User: The target is a homeodomain-only protein from the tick genus Ixodes, and the sequence may be just one domain of it. The binder is a minibinder of 67 residues.
Target sequence: MSVSAIHASLQPSYRLPMVQGFQEQSLESVFQRNKNPNVSDLIILAAEVGLPVEAVKVWFEHRLARWRQSQGLPANWRMVNQ
Starting binder sequence: PVPEIAAALRRDPGFLRRYLRQIAIVERRFRESEPGSPAGRVALRSLQNLLRMLALALPKAARDDQQ

Predicted structure:
């Protein structure tokens, strides 16, 4: 069982990484196959695209939130136990 | 620069094994792509980045004395 590292969260523009075309293509391809990569997946993907691990994590959090919006769901993941 | 990942490669044999597996996967992806295709170019770039990081983790003497 994998441990999810990503909770959907819309990010303001200043927190989003600047990504080049190659980097964007690689990140998007992985997202299409695995919307919730685990920590090891993120570290290796960061090495593949040449970005800090934190930048990749922020990119996925934002991208997942955008994907949820396209599905008619609330953008941000929230746990409401009350 | 990117010393964190290089340090992990040196210190953690399990992570190194997983990393080498990813290199093999991406290399295969490149070999199986159409020549000149966008997918092939992305795979090549990923492979180059992975190999560059691995080279940074290698001992300095091993890189220096060949050519």
């Amino acid at each position: 069982m994998s441990v999810s590292a990503i909770h959907a969260s819309l990010q303001p523009s200043y927190r989003l990484p600047m990504v080049q075309g190659f980097q964007e293509q690689s990140l998007e391809s992985v997202f299409q196959r695995n919307k919730n990569p685990n920590v090891s997946d993120l570290i290796i993907l960061a090495a593949e695209v040449g970005l800090p691990v934190e930048a990749v994590k922020v990119w996925f959090e934002h991208r997942l939130a955008r994907w949820r919006q396209s599905q008619g769901l609330p953008a941000n993941w929230r746990m409401v136990n009350q | 620069p990117v010393p964190e990942i290089a340090a992990a490669l040196r210190r953690d044999p399990g992570f190194l094994r997983r990393y080498l597996r990813q290199i093999a996967i991406v290399e295969r992806r490149f070999r199986e792509s159409e020549p000149g295709s966008p997918a092939g170019r992305v795979a090549l770039r990923s492979l180059q980045n992975l190999l560059r990081m691995l080279a940074l983790a290698l001992p300095k003497a091993a890189r220096d004395d060949q050519q």
What does the binding site look like, and how does the starting binder meet it?

Reply: The site is mostly greasy and mostly helical. F22, I43, I44, A46, A47, V49 and V53 of the target supply nonpolar surface, target S26 and S40 add small polar groups, and target E48 brings a negative charge. G50 and L51 sit in a neighboring loop.

The binder covers this with three helices. I5 in helix 1 and Y19 in helix 2 pack on target A47, while F15 in helix 2 packs on target I43 and I44. Q22 packs on I44 and hydrogen-bonds to E48. R18 pairs with target D41, and R29 lies near target R33, a like charge. In helix 3, V42 and R45 pack on F22, S46 and N49 meet E48, and L50 packs on A47 and E48.

The structures and the verdicts on binding are all computed; no measured affinities support them.

User: Take this binder as the template. What does V26Q do, in the middle of helix 2?

Reply: It is strongly disfavored by the calculation, so the template stays as it is. V26 only grazes target E48, and with Q26 the model no longer settles on a reliable placement. The swap puts a polar side chain where a nonpolar one was, but so slight a contact doesn't explain so large a drop.

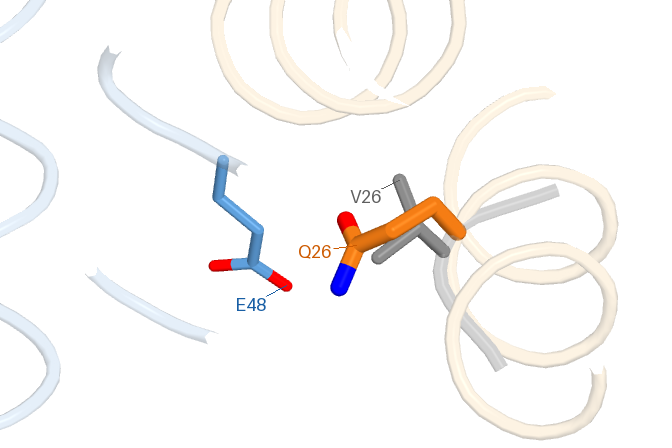
Close-up of V26Q, with the old side chain gray, the new one orange and target residue E48 blue, the variant laid onto the earlier design's pose. Dashes in these pictures mark polar contacts in a single prediction; the discussion ignores those that don't recur across predictions.

User: In helix 3, R45 lies against target F22. What about R45W?

Reply: The calculation favors this variant, and W45 enters the template. R45 rests a charged side chain on a greasy ring; W45 still covers F22 and reaches target V49 as well. Its large aromatic surface probably suits these nonpolar neighbors better. Elsewhere, P1 now packs on target A46, A47 and V53, while I5 loses A47, R18 loses I44, and N49 loses its hydrogen bond to the E48 backbone.

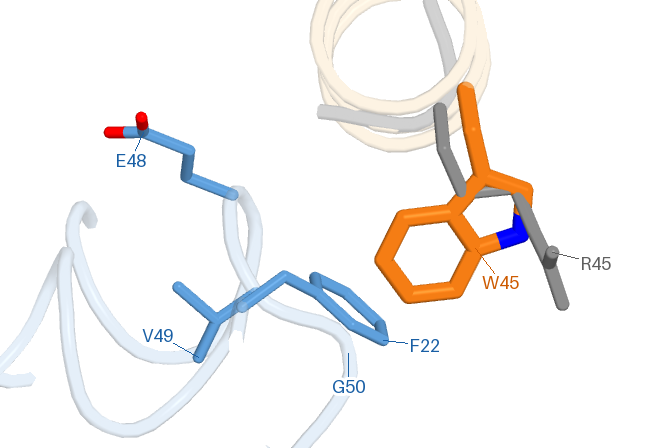
Close-up of R45W with target residues F22, E48, V49 and G50, the old binder laid onto the new pose.

User: Next, three swaps together: E4M in helix 1, with F15Y and R29Q in helix 2.

Reply: Strongly disfavored by the calculation; the template keeps E4, F15 and R29. M4 holds the same neighbors as E4, target I43 and V53. Y15 gains a hydrogen bond to the backbone of target S40 but no longer packs on I43. Q29 loses the salt bridge that R29 makes with target E48 in this template, which an uncharged side chain can't replace. That loss may contribute, but the variant can't say which swap does the damage.

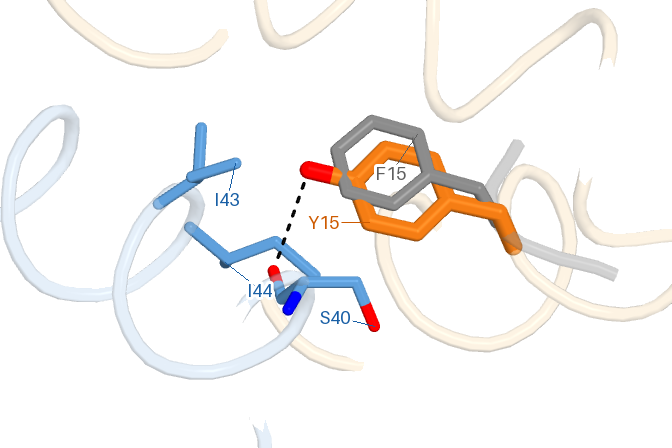
Close-up of F15Y with target residues S40, I43 and I44.

User: S46 is in helix 3, beside target E48. How does S46K fare?

Reply: It is favored by the calculation, so K46 joins W45 in the template. S46 packs on E48 and hydrogen-bonds to its backbone. K46 still packs there, but adds a salt bridge to E48 and a hydrogen bond to target S26. A positive charge facing a negative one is the likely reason. R29 gives up its own salt bridge with E48 and again sits near target R33, while N49 recovers its hydrogen bond to the E48 backbone.

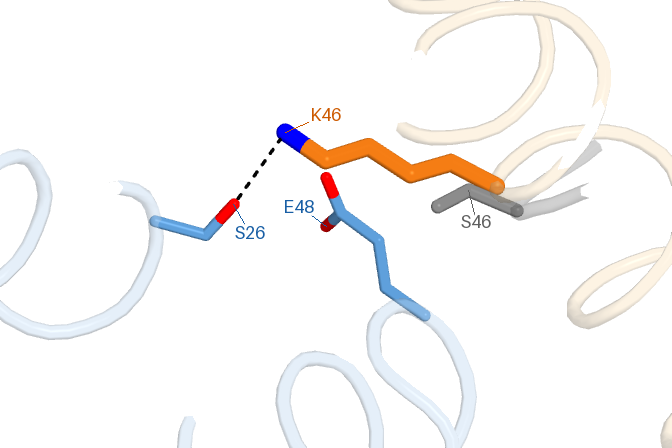
Close-up of S46K with target residues S26 and E48.

User: Q22 in helix 2 also touches E48. Does Q22R change anything?

Reply: The calculation sees about no difference, and the template keeps Q22. Both side chains pack on target I44. Q22 hydrogen-bonds to E48, whereas R22 forms a salt bridge with it. Since K46 already pairs with E48, a second positive charge may have little to add.

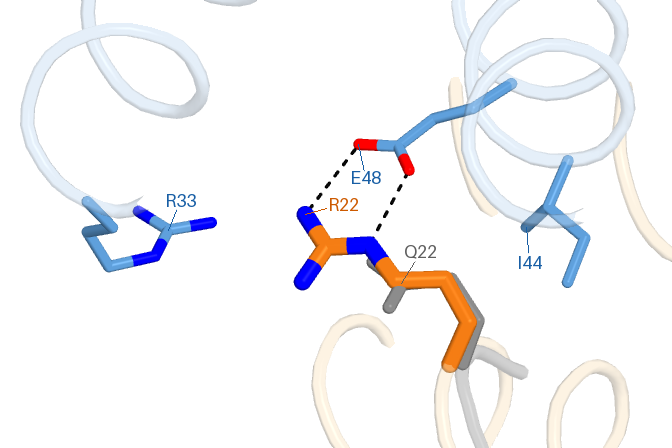
Close-up of Q22R with target residues R33, I44 and E48.

User: Now three swaps in helix 3: G40S, W45I and A57G.

Reply: Together they are favored by the calculation, and all three enter the template. Neither binder position 40 nor position 57 has a steady target contact, before or after. I45 still packs on target F22 but gives up V49, which W45 reached. R29 is also no longer close to target R33. The contacts therefore don't account for the gain, and no single swap can claim it.

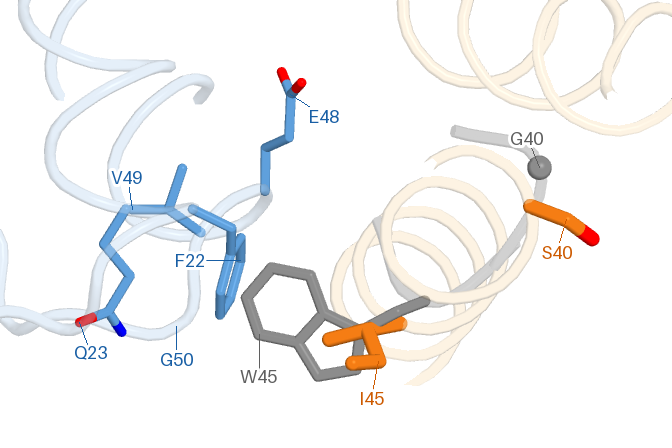
Close-up of W45I and G40S with target residues F22, Q23, E48, V49 and G50.

User: What about I5M in helix 1, V26Y in helix 2 and V42L in helix 3, made at once?

Reply: This variant is disfavored by the calculation, and the template is unchanged. M5 grazes target I43 and A47 just as I5 does, and L42 packs on F22 as V42 does. Y26 even gains packing and a hydrogen bond at E48. What disappears is P1's packing on A46, A47 and V53. Losing that nonpolar contact may outweigh the gain at E48, though which swap causes it is unclear.

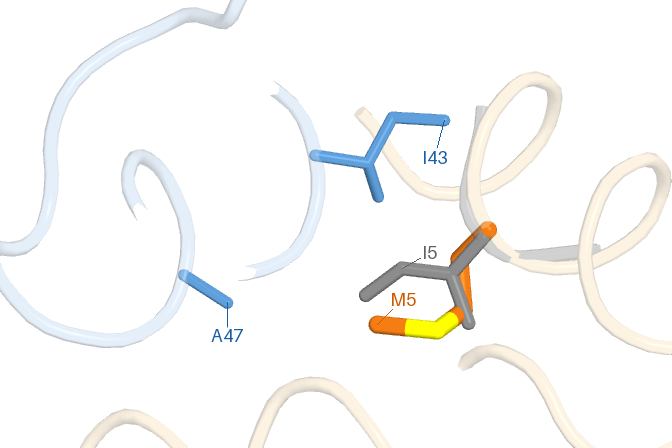
Close-up of I5M with target residues I43 and A47.

User: L50 in helix 3 packs on target A47 and E48. With an acid so close, what does L50R do?

Reply: L50R is strongly disfavored by the calculation, so L50 stays. The model finds no dependable placement for the variant. Arginine could in principle pair with E48, but here it replaces a greasy side chain that also covers A47. A charge against that small nonpolar surface is probably a poor exchange.

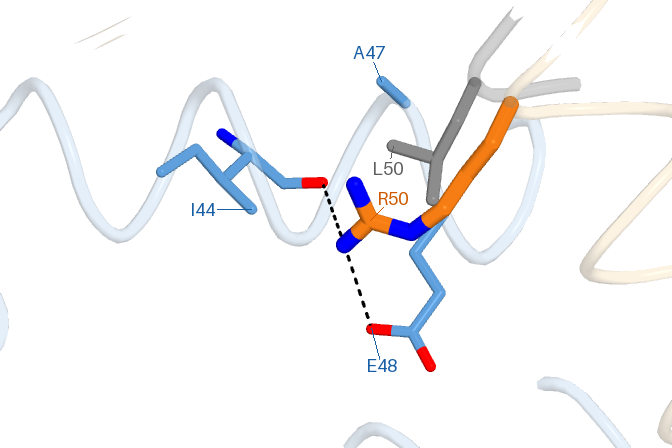
Close-up of L50R with target residues I44, A47 and E48.

User: And Q22M in helix 2 with I45A and L50I in helix 3?

Reply: The calculation strongly disfavors the trio, and the template holds. M22 keeps its packing on I44 and E48 but loses the hydrogen bond to E48. A45 is too small to keep a steady contact with F22, and I50 only skims A47 and E48. Y19 also loses I44, and K46 its hydrogen bond to S26. Less contact in several places fits the verdict, without showing which swap matters most.

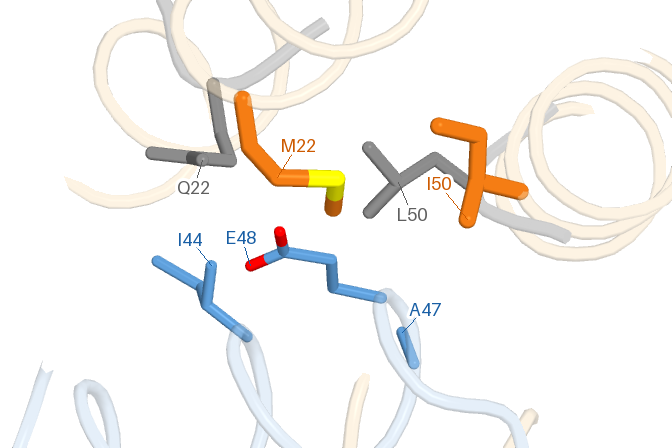
Close-up of Q22M and L50I with target residues I44, A47 and E48.

User: N49 in helix 3 hydrogen-bonds to the E48 backbone. What if it becomes lysine, N49K?

Reply: By the calculation it is roughly a tie, and the template keeps N49. K49 loses that hydrogen bond but still packs on E48 and spreads onto target V49 and G50. The added packing from a longer side chain may offset the lost polar contact.

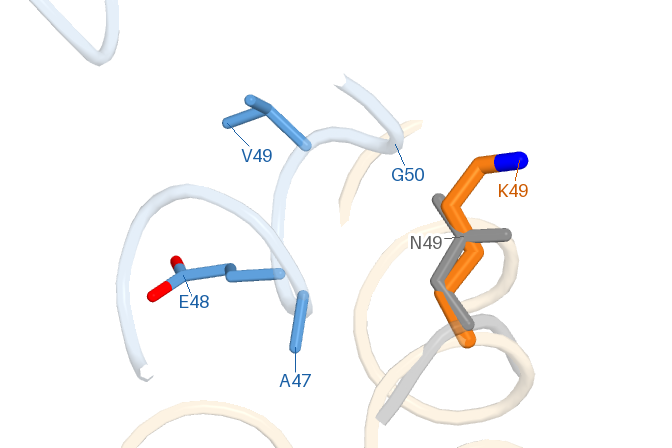
Close-up of N49K with target residues A47, E48, V49 and G50.

User: A8 in helix 1 sits at the edge of target I43. Does A8M matter?

Reply: Hardly at all: the calculation neither favors nor disfavors it, and A8 remains in the template. M8 packs properly on I43, where A8 only brushes it. Meanwhile D12, in the loop after helix 1, loses its hydrogen bond to target S40. A greasy gain and a polar loss may roughly cancel.

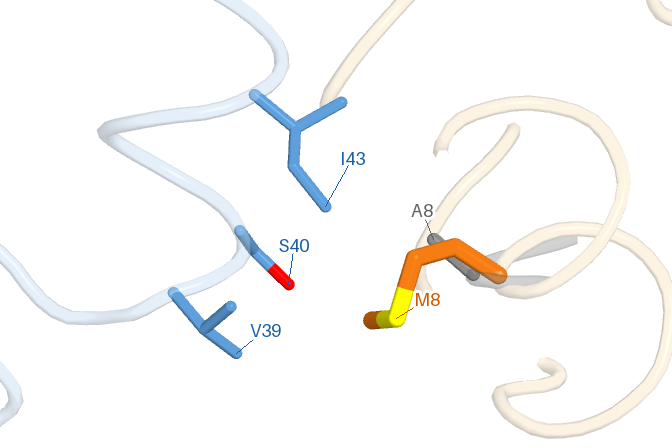
Close-up of A8M with target residues V39, S40 and I43.

User: Here is another set: P1A at the start of the chain, R29Y in helix 2 and L50E in helix 3.

Reply: This set is strongly disfavored by the calculation, leaving the template alone. No reliable placement emerges. In the template, P1 packs on A46, A47 and V53, R29 just reaches E48, and L50 packs on A47 and E48. E50 would put a negative charge beside the target's own, a plausible source of trouble, but the three swaps can't be separated.

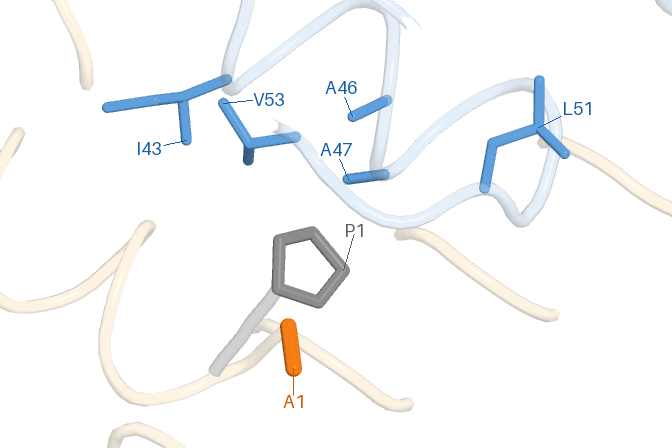
Close-up of P1A with target residues I43, A46, A47, L51 and V53, the variant laid onto the earlier design's pose.

User: M53, further along helix 3, packs on target A47. How about M53I?

Reply: Disfavored by the calculation, so M53 stays. I53 packs on A47 too, so the direct contact doesn't explain the result. The rest of the interface shifts: I5 packs on I43 and R18 on I44, but P1 loses A46, A47 and V53. The change in side-chain shape may unsettle the fit, though that is only a guess.

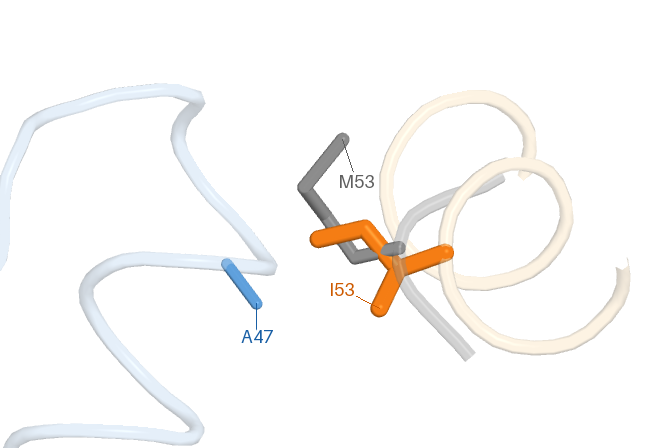
Close-up of M53I with target residue A47.

User: Back to position 45, where I45 faces target F22. What does I45Y do?

Reply: The calculation gives it about the same standing as the template, which keeps I45. Both side chains pack on F22, one aliphatic and the other aromatic. Either seems to offer enough nonpolar surface for that ring.

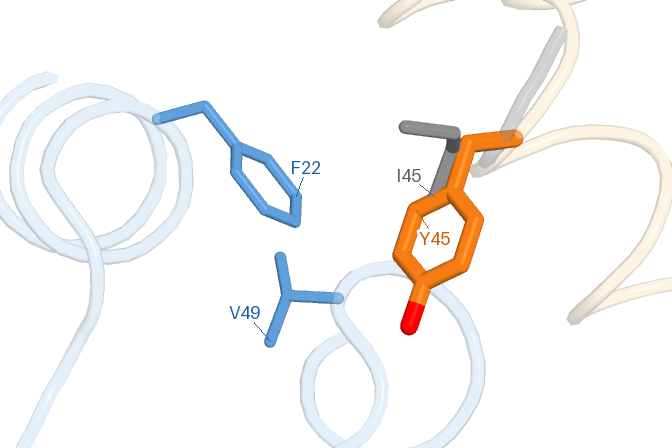
Close-up of I45Y with target residues F22 and V49.

User: Try E4D in helix 1, Y19I in helix 2 and I45A in helix 3 together.

Reply: They are strongly disfavored by the calculation, and none is adopted. D4 is shorter than E4 and loses target I43 and V53. I19 keeps I44 but not A47, and A45 has no steady contact with F22. P3 picks up I43 and V53, while P1 loses A46, A47 and V53. Smaller side chains leaving target surface uncovered would fit this result, but the blame remains shared.

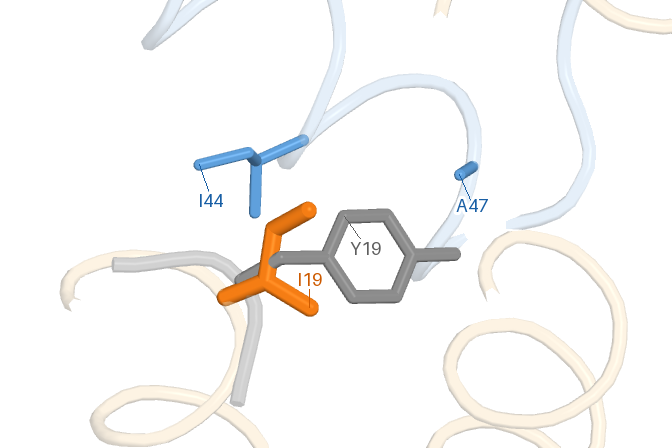
Close-up of Y19I with target residues I44 and A47.

User: D12 hydrogen-bonds to target S40 from the loop after helix 1. Is D12S any different?

Reply: No clear preference comes out of the calculation, and the template keeps D12. S12 only skims S40, R18 also loses its hydrogen bond to S40, and P1 loses V53. These polar contacts with S40 seem to count for little in the prediction.

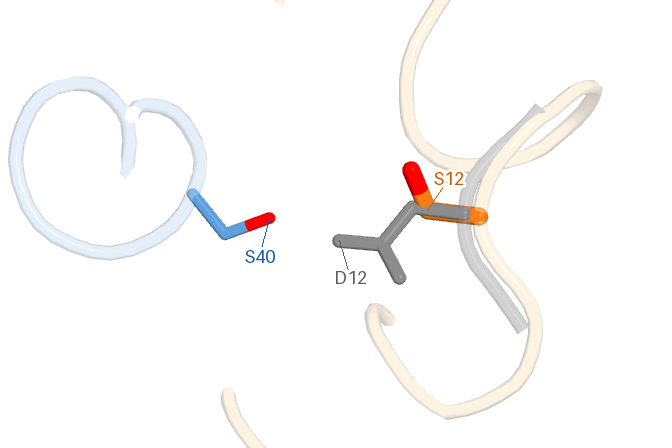
Close-up of D12S with target residue S40.

User: F15Y was part of an earlier set. What does it do alone, in helix 2?

Reply: Alone it is disfavored by the calculation, so F15 stays. Y15 packs on the same target residues as F15, namely S40, I43 and I44. The added hydroxyl may sit poorly against the two isoleucines. P1 also loses A46, A47 and V53, but the contacts don't show why.

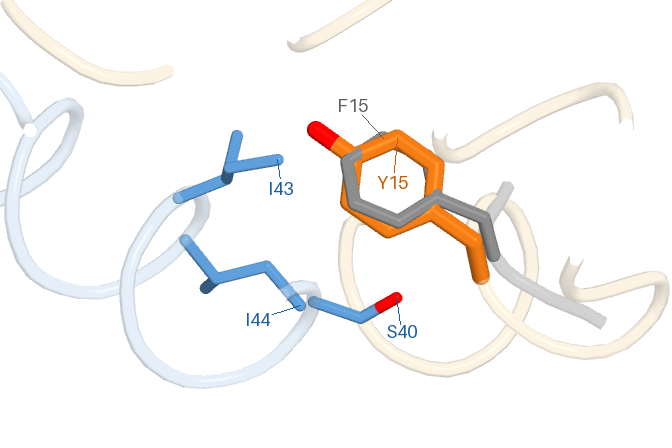
Close-up of F15Y with target residues S40, I43 and I44.

User: And K46N, at the helix 3 position facing E48?

Reply: K46N is strongly disfavored by the calculation, and K46 stays. K46 pairs with E48, hydrogen-bonds to S26 and packs on F22 and E48. In the variant the binder settles in a different pose, where N46 hydrogen-bonds to the backbone of target A46 and L51 and packs on A47. Asparagine has no charge to offer E48, which probably weakens the original arrangement.

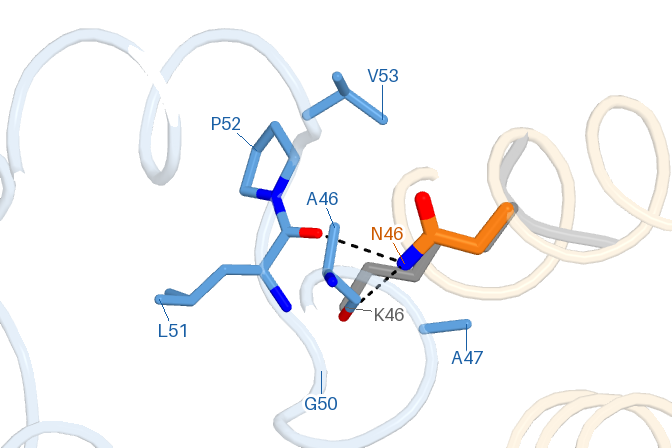
Close-up of K46N with target residues A46, A47, G50, L51, P52 and V53, the old binder laid onto the new pose.

User: Which design stands at the end?

Reply: The template carrying G40S, R45I, S46K and A57G relative to the start. The calculation strongly favors it over the starting binder, and its modelled interface is confident.
Final binder sequence: PVPEIAAALRRDPGFLRRYLRQIAIVERRFRESEPGSPASRVALIKLQNLLRMLALGLPKAARDDQQ

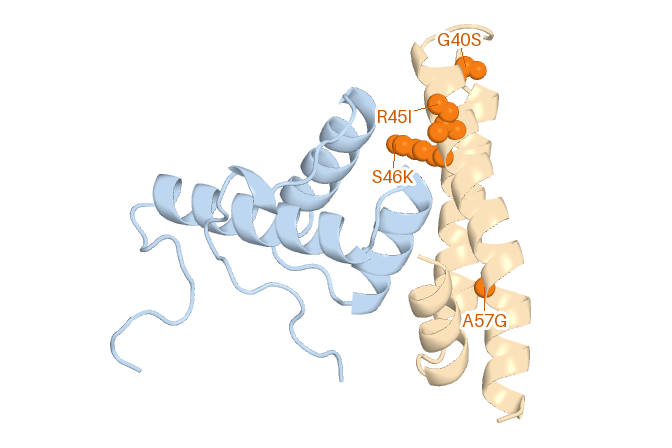
The whole final complex, target pale blue and binder pale orange, with the side chains that differ from the start as orange spheres.

User: So what does this target want from a binder?

Reply: The predictions favor a greasy interface with one well-placed positive charge. That charge belongs at position 46, where lysine faces target E48: serine to lysine is favored, and lysine to asparagine strongly disfavored.

At position 45, opposite F22, they favor an uncharged side chain with some bulk. Tryptophan beats arginine, and isoleucine and tyrosine come out about even. Alanine appears only in strongly disfavored sets, so its own cost is unproven.

Position 50 needs to stay nonpolar against A47. Arginine there is strongly disfavored on its own; glutamate and isoleucine fail only in company. Phenylalanine at 15 is preferred to tyrosine beside I43 and I44, and methionine at 53 to isoleucine. Valine at 26 is also worth keeping over glutamine, although its contact with the target doesn't show why.

Several positions are more forgiving. Arginine at 22, lysine at 49, methionine at 8 and serine at 12 each leave the prediction about where it was.

P1 deserves attention too. Its packing on A46, A47 and V53 vanishes in several disfavored variants, but P1 itself is changed only alongside other swaps, so its importance is a hint. What to avoid, then, is charge against A47, loss of the positive charge facing E48, and trading away greasy contact for an extra polar one.